A binder to this anti-sigma factor antagonist from Actinomycetota faces a problem of mixed chemistry. The site places nonpolar helical surface beside arginines and small hydroxyl-bearing side chains, so a partner must cover hydrocarbon while compensating the polar groups for any water it displaces.

Target sequence: MSFTTKVHTDDGVVTIRLTGELDSRSAPSLNEIIVEATESTVRRLVLLAEDLTYMSSAGLRCLVFAHQKLGRGVDIVLVGATPEVAETIRLTGFDRSLVMQGATER

Starting nanobody (VHH) sequence: QWQLVESGGGLVQAGGSLRLSCTASGFTGSFEYEGWYRQTAGNEREWVAFIDDGGRTAYADSVKGRFTISRDNAKNTVYLQMNSLKPEDTAVYYCATNEDGDRVSLSWGQGTPVTVSS

Predicted complex (target, then binder):
């Protein structure tokens, strides 16, 4: 089982494509990637989740702490989450601290 | 069967403070994380604050700078210190605990009502 990311930064918008399973084994690596990618001023963090097949409570905590780190004025946008991943976020009520969008068009 | 018991709610004037407590009665395991939530009539529950097993904390934007979550491991008790209260903070406050690190499965208390008068 692998978890991979691709990171792109343009004009303060950090985009991270998430592929695979975000669980207790992979969440630390995503946390490190977010910390590194947001060392500079960030206007928005975009997480592309179309290929994210699973998110555990450890994965959710990664998003909670990203929200805390980035502070007010920086949206975290989650794009294309599967129904199962979206349900996990809603169960905690943390969906109200994110901007959740459907899959992007080409 | 263990349960979460919230206490410390009540009536307070705007600008005042309350300290809520949440004690895990009968619990012998370890918490992965704990949180505070609140709910007004006719609305869904709103996340307020979060503390994990390493002591890291996070807050909803609406309470940041006014509320502080903390934990006393010896007492199995989580606290929510609420300062500079506003009428908008009026709600039933619930604590919740997740003890499974790979699955979100919250256990909830019964709630403690907080009323902030103007």
């Amino acid at each position: 089982m692998s978890f991979t990311t691709k990171v792109h930064t343009d004009d303060g918008v950090v985009t991270i494509r998430l592929t695979g399973e975000l669980d207790s084994r992979s969440a630390p690596s995503l946390n490190e990637i977010i910390v590194e990618a947001t060392e500079s001023t960030v206007r928005r963090l975009v997480l592309l989740a179309e290929d994210l097949t699973y998110m555990s409570s450890a994965g959710l905590r990664c998003l909670v702490f990203a929200h805390q780190k980035l502070g007010r004025g920086v949206d975290i946008v989650l794009v294309g989450a599967t129904p199962e991943v979206a349900e996990t976020i809603r169960l905690t009520g943390f969906d109200r601290s994110l901007v959740m969008q459907g899959a992007t068009e080409r | 069967q263990w349960q979460l018991v919230e206490s410390g709610g009540g009536l307070v004037q705007a600008g005042g403070s309350l300290r809520l407590s949440c004690t895990a009665s009968g619990f012998t395991g370890s918490f992965e994380y704990e949180g505070w939530y609140r709910q007004t009539a006719g609305n869904e529950r709103e996340w307020v604050a979060f503390i994990d097993d390493g002591g890291r904390t996070a807050y909803a934007d609406s309470v940041k700078g006014r509320f502080t979550i903390s934990r006393d491991n010896a007492k199995n008790t989580v606290y929510l210190q609420m300062n500079s209260l506003k009428p908008e903070d009026t709600a039933v406050y619930y604590c919740a605990t997740n003890e499974d690190g790979d699955r979100v499965s919250l256990s909830w208390g019964q709630g403690t009502p907080v009323t902030v008068s103007s």

None of these binders has been made or assayed, and all structures and binding effects are computed. Residues are numbered sequentially along each chain. Every substitution is in the binder, and each mutant is compared with the parent, the best design up to that point, which stays in place unless a mutant improves on it.

## Mutant 1: Y33→S

Y33, in CDR1, rests against target S57 and R61. Replacing it with serine is predicted to weaken affinity. The mutant has no reliably modelled pose, but serine is probably too short to cover the surface that the ring does.

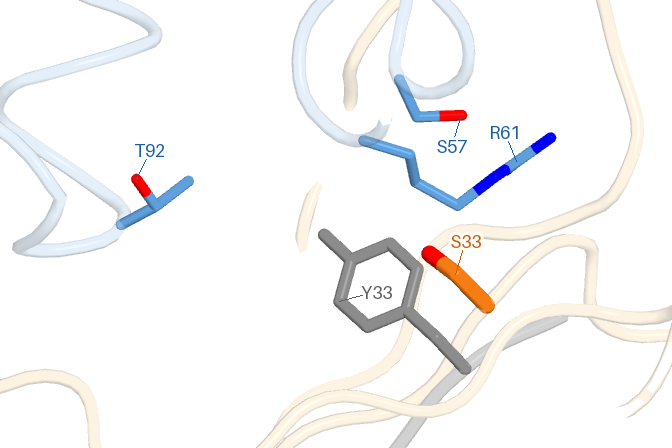
Y33→S, with the old side chain in gray, the new one in orange and target S57, R61 and T92 in blue. The close-ups each come from a single predicted structure, whose polar contacts are dashed; the text counts only contacts that most of the models share.

## Mutant 2: E32→K

E32 of CDR1 hydrogen-bonds to target S57 and lies against R61 in a salt bridge. The computed verdict on lysine is strongly detrimental. Its placement is uncertain, though the charge reversal would be expected to turn attraction to R61 into repulsion.

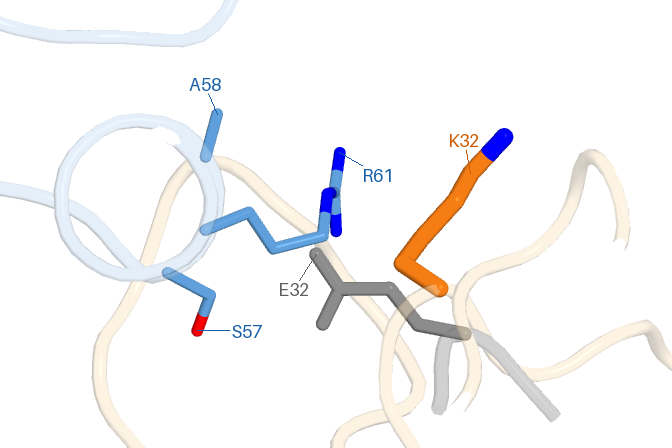
E32→K beside target S57, A58 and R61.

## Mutant 3: E32→H

Histidine replaces the same glutamate, the partner of target S57 and R61. Should it be adopted, the target is expected to be held more weakly. No dependable complex emerges. A largely neutral ring would forfeit the salt bridge without repelling R61, which may explain why it costs less than lysine.

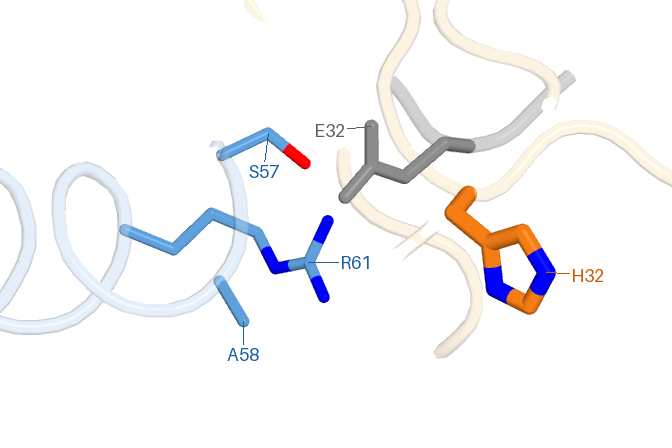
E32→H beside target S57, A58 and R61.

## Mutant 4: T57→M/R103→Y

T57 in CDR2 only grazes target F65 and Q68, as R103 in CDR3 does target S57. The double substitution is predicted to be highly unfavorable for binding. The pose is unresolved, and such light contacts explain neither the size of the loss nor which change causes it.

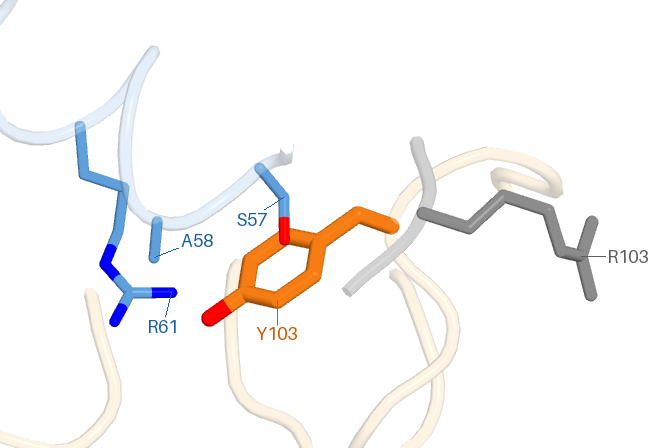
R103→Y laid onto the parent's pose, near target S57, A58 and R61.

## Mutant 5: D52→A/L106→N

D52 in CDR2 touches target F65, and L106 in CDR3 touches target T92. With both substitutions engineered in, the target is predicted to find the binder a much looser partner. The mutant cannot be placed with confidence. Removing a carboxylate, making a nonpolar contact polar, or both could be responsible.

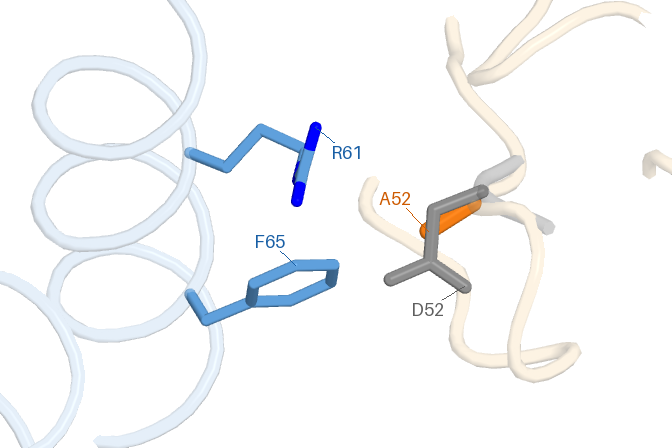
D52→A laid onto the parent's pose, near target R61 and F65.

## Mutant 6: G101→P

G101 in CDR3 makes a backbone hydrogen bond to target S57. Proline here greatly improves predicted affinity, and the mutant becomes the parent.

The ring settles against target S24, while its backbone bonds to S56 and to the main chain of S57 and A58. Elsewhere, binder Y33 and F50 reach target F94, although binder D52 slips off F65. Proline probably helps by adding contact surface and restraining a flexible loop.

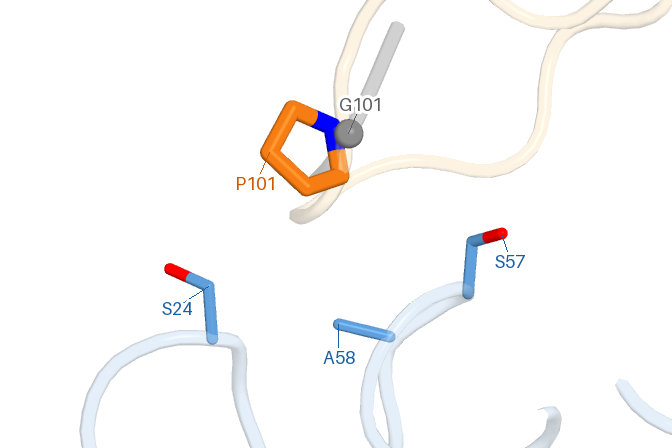
G101→P beside target S24, S57 and A58.

## Mutant 7: Y33→H/D52→N

In this parent, Y33 lies against target R61 and F94, and D52 forms a salt bridge with R61. The computed verdict on the pair is severely detrimental. No trustworthy pose is found. A smaller, more polar ring and a neutralized acid could each loosen the hold on R61, but their effects cannot be separated.

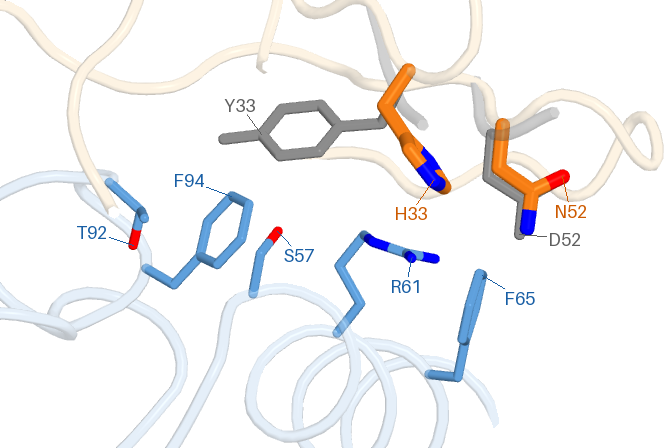
Y33→H/D52→N laid onto the parent's pose, with target S57, R61, F65, T92 and F94.

## Mutant 8: E32→D

Aspartate shortens the acid that bonds to target S57 and pairs with R61. With it in place, the target is expected to be held more tightly, and D32 is carried forward.

Both interactions survive. Binder V104 gains contact with target L91, while binder P101 loses its main-chain bond to target A58. The shorter side chain may deliver the same charge with less freedom to surrender on binding.

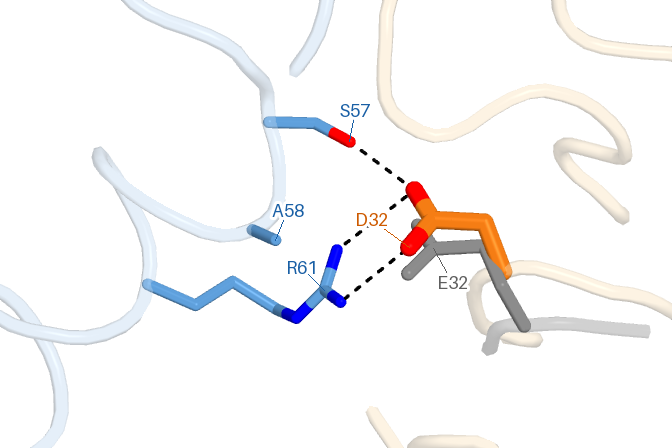
E32→D beside target S57, A58 and R61.

## Mutant 9: D102→W

D102 in CDR3 hydrogen-bonds to the side chain and backbone of target S24, and has a backbone bond to Y54. Tryptophan is predicted to be very unfavorable for binding. Its position is undetermined, but an indole cannot accept hydrogen bonds as a carboxylate does, and its bulk may add to the cost.

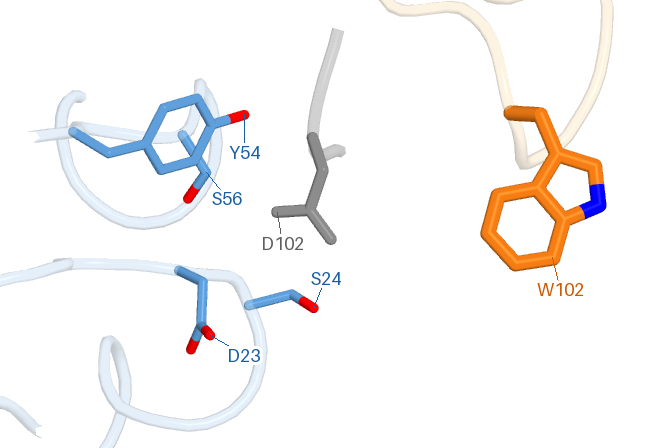
D102→W laid onto the parent's pose, near target D23, S24, Y54 and S56.

## Mutant 10: D102→R

Arginine replaces the aspartate that links to target S24 and Y54. The resulting binder is modelled as a far looser partner. Only the backbone bond to Y54 remains, and binder P101 also leaves S24. The missing hydrogen bonds are the likely cause.

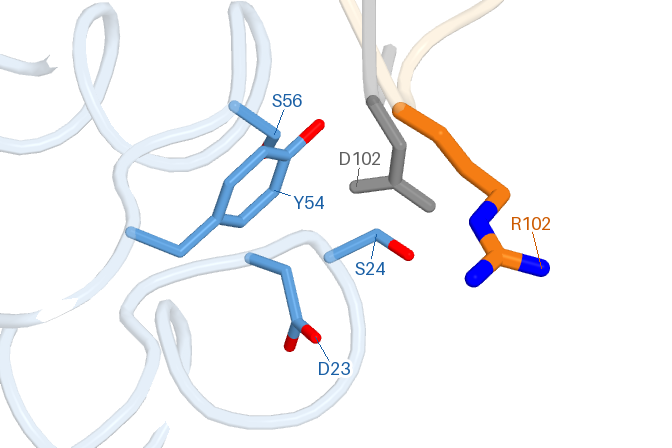
D102→R near target D23, S24, Y54 and S56.

## Mutant 11: D102→A

Alanine removes the carboxylate that engages target S24 and adds neither bulk nor positive charge. It sharply weakens predicted affinity. The backbone bond to target Y54 persists, but the S24 bonds vanish and binder Y33 parts from target R61 and F94. Three such different replacements point to the lost carboxylate as the shared problem.

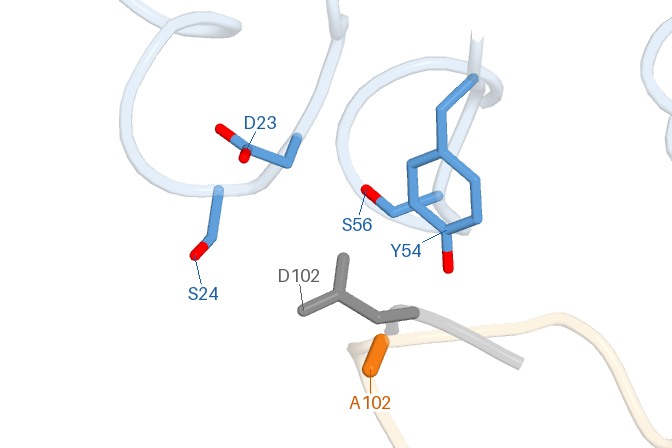
D102→A near target D23, S24, Y54 and S56.

## Mutant 12: Y59→R/P101→E

Y59 in CDR2 bonds through its backbone to target Q68, while P101 touches target S24 and makes backbone bonds to S57. The computed verdict is beneficial, and both substitutions pass into the parent.

R59 keeps the Q68 bond. E101 retains a main-chain bond with target S57, fits against S24, S56 and A58, and hydrogen-bonds to the S24 backbone and the S24 and S56 hydroxyls. This network plausibly outweighs the nearby negative charge of target D23, although the pair alone cannot show which change brings the gain.

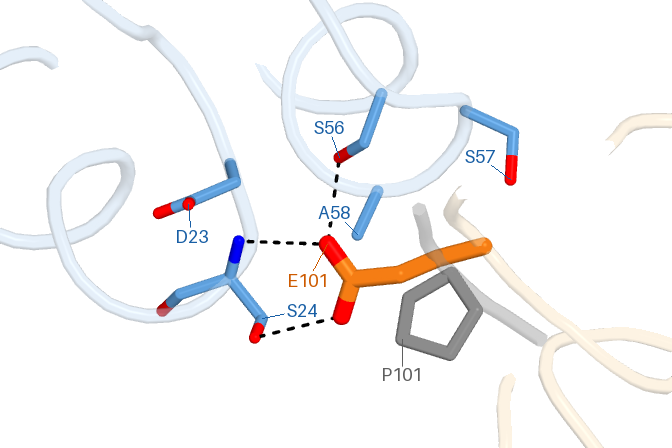
P101→E among target D23, S24, S56, S57 and A58.

## Mutant 13: Y33→G

Glycine deletes the side chain that covers target R61 and F94. Should it be adopted, the target is predicted to be held far more weakly. The binding geometry becomes uncertain. As with serine, loss of the ring is the probable cause, perhaps compounded by a more mobile backbone.

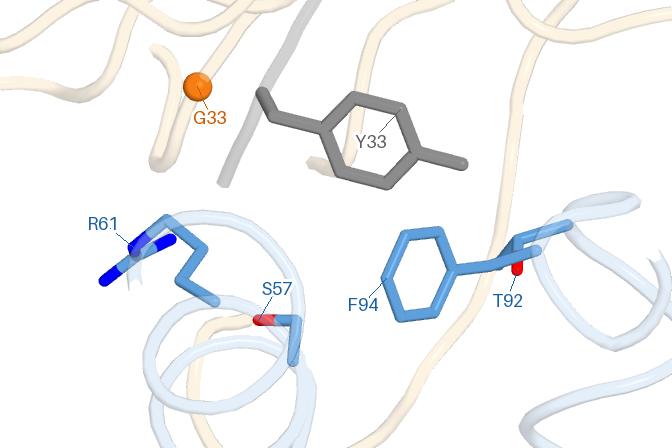
Y33→G near target S57, R61, T92 and F94.

## Mutant 14: E101→L

Leucine replaces the glutamate bonded to target S24 and S56. It is computed to be strongly unfavorable for binding. L101 still touches S24 and makes backbone bonds to target S56, S57 and A58, but the side-chain hydrogen bonds are gone, as is a salt bridge from binder E46 to target R96. A branched hydrocarbon may shield the serines from water without satisfying them.

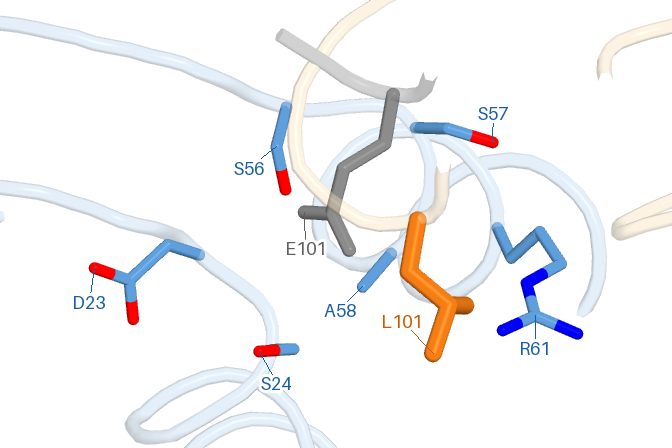
E101→L among target D23, S24, S56, S57, A58 and R61.

## Mutant 15: E101→A

Alanine truncates the same glutamate between target S24 and S56. The target is expected to find this binder a looser partner. A101 keeps only backbone bonds to target S57, while binder D102 shifts from target Y54 to S24. That partial compensation may be why alanine costs less than leucine.

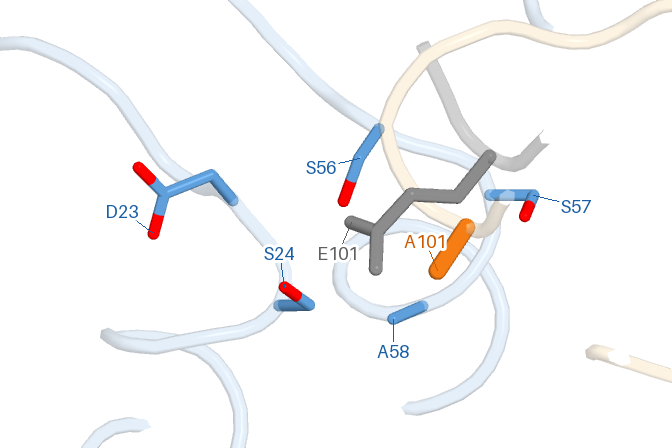
E101→A among target D23, S24, S56, S57 and A58.

## Mutant 16: Y33→F/R59→Y

Y33, which contacts target R61 and F94, loses its hydroxyl, and R59, backbone-bonded to target Q68, reverts to tyrosine. Together these greatly weaken predicted affinity. F33 merely brushes target S57, Y59 scarcely reaches Q68, and binder W47 leaves target V64. The hydroxyl may help seat the ring, but the reversion could also account for the loss.

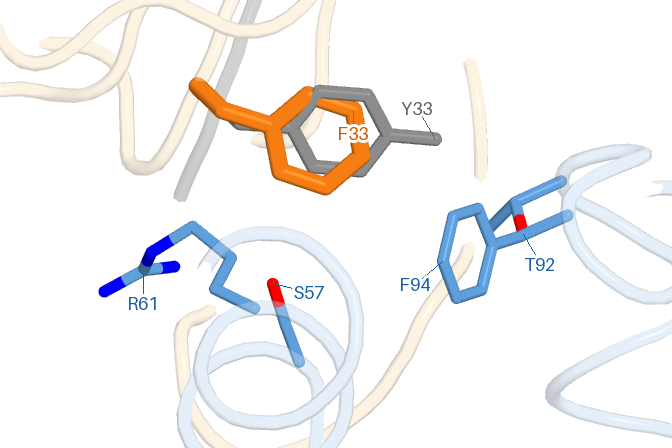
Y33→F near target S57, R61, T92 and F94.

## Mutant 17: V104→I

V104 in CDR3 sits against target L91 and T92. The computed verdict on isoleucine is essentially inconsequential, so valine stays. I104 keeps both contacts and extends to target S57 and T88, which suggests room for another carbon but little reward for it.

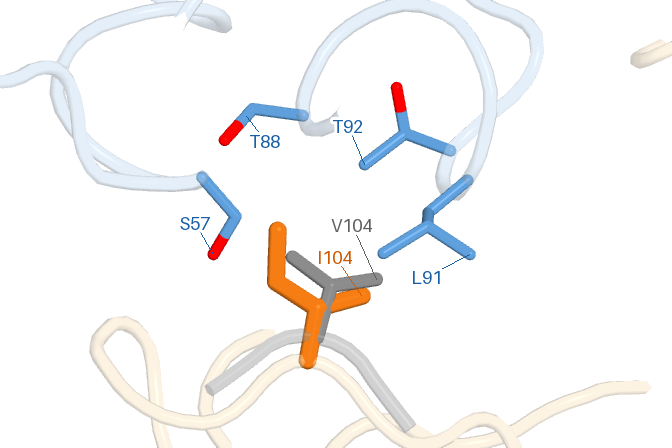
V104→I beside target S57, T88, L91 and T92.

## Mutant 18: F50→N

F50 in CDR2 nestles among target R61, V64, F65 and F94. Should asparagine take its place, the target is expected to be held much more weakly. No convincing arrangement is found. A small amide presumably leaves this largely nonpolar patch underfilled.

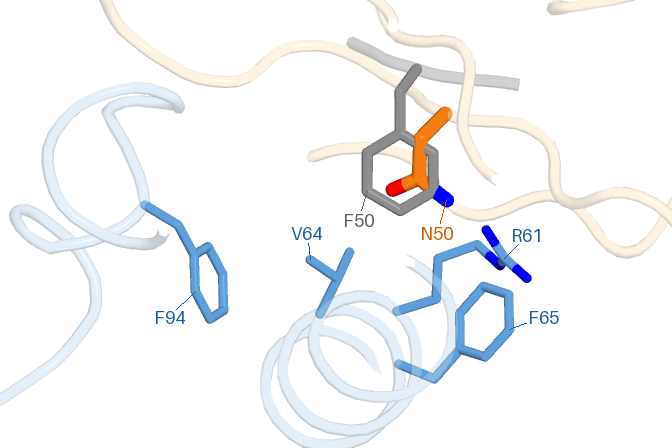
F50→N among target R61, V64, F65 and F94.

## Mutant 19: Y33→T/L106→I

Y33 spans target R61 and F94, whereas L106 now makes only glancing contact with target L91. The combination is predicted to be highly unfavorable for binding. T33 reaches R61 but not F94, I106 meets target T92, and binder E101 loses its bonds to target S24. Loss of the ring would fit the other results at position 33, though a contribution from I106 cannot be excluded.

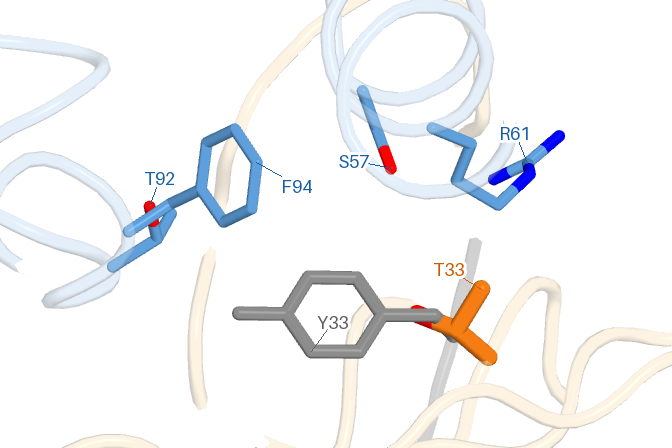
Y33→T near target S57, R61, T92 and F94.

## What the site favors

The highest-ranked design is mutant 12, which carries E32→D/Y59→R/G101→E relative to the start and is predicted to bind far better.

Final sequence: QWQLVESGGGLVQAGGSLRLSCTASGFTGSFDYEGWYRQTAGNEREWVAFIDDGGRTARADSVKGRFTISRDNAKNTVYLQMNSLKPEDTAVYYCATNEDEDRVSLSWGQGTPVTVSS

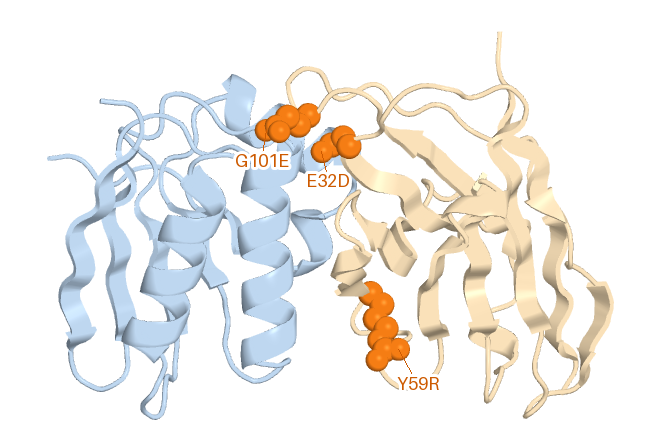
The final complex, with the target in pale blue, the binder in pale orange and the side chains that differ from the start as orange spheres.

The predictions favor an aromatic center flanked by acids. Binder Y33 and F50 share target R61 and F94, with F50 also covering V64 and F65, and both are best left as they are. Binder position 32 calls for an acid, preferably aspartate, to engage target S57 and R61.

In CDR3, glutamate at 101 suits target S24 and S56 better than alanine or leucine, and proline there is much preferred to glycine. Aspartate is favored at 102, although its alternatives were examined only alongside P101. Either valine or isoleucine serves at 104. Binder R59 contacts the target through its backbone, and the value of its side chain is never isolated.

The models argue against shrinking the aromatic residues, placing positive charge at 32 or 102, and exchanging the CDR3 carboxylates at 101 and 102 for nonpolar groups. They also caution against assuming that lightly contacting residues, such as binder T57 and R103, can be changed together without cost.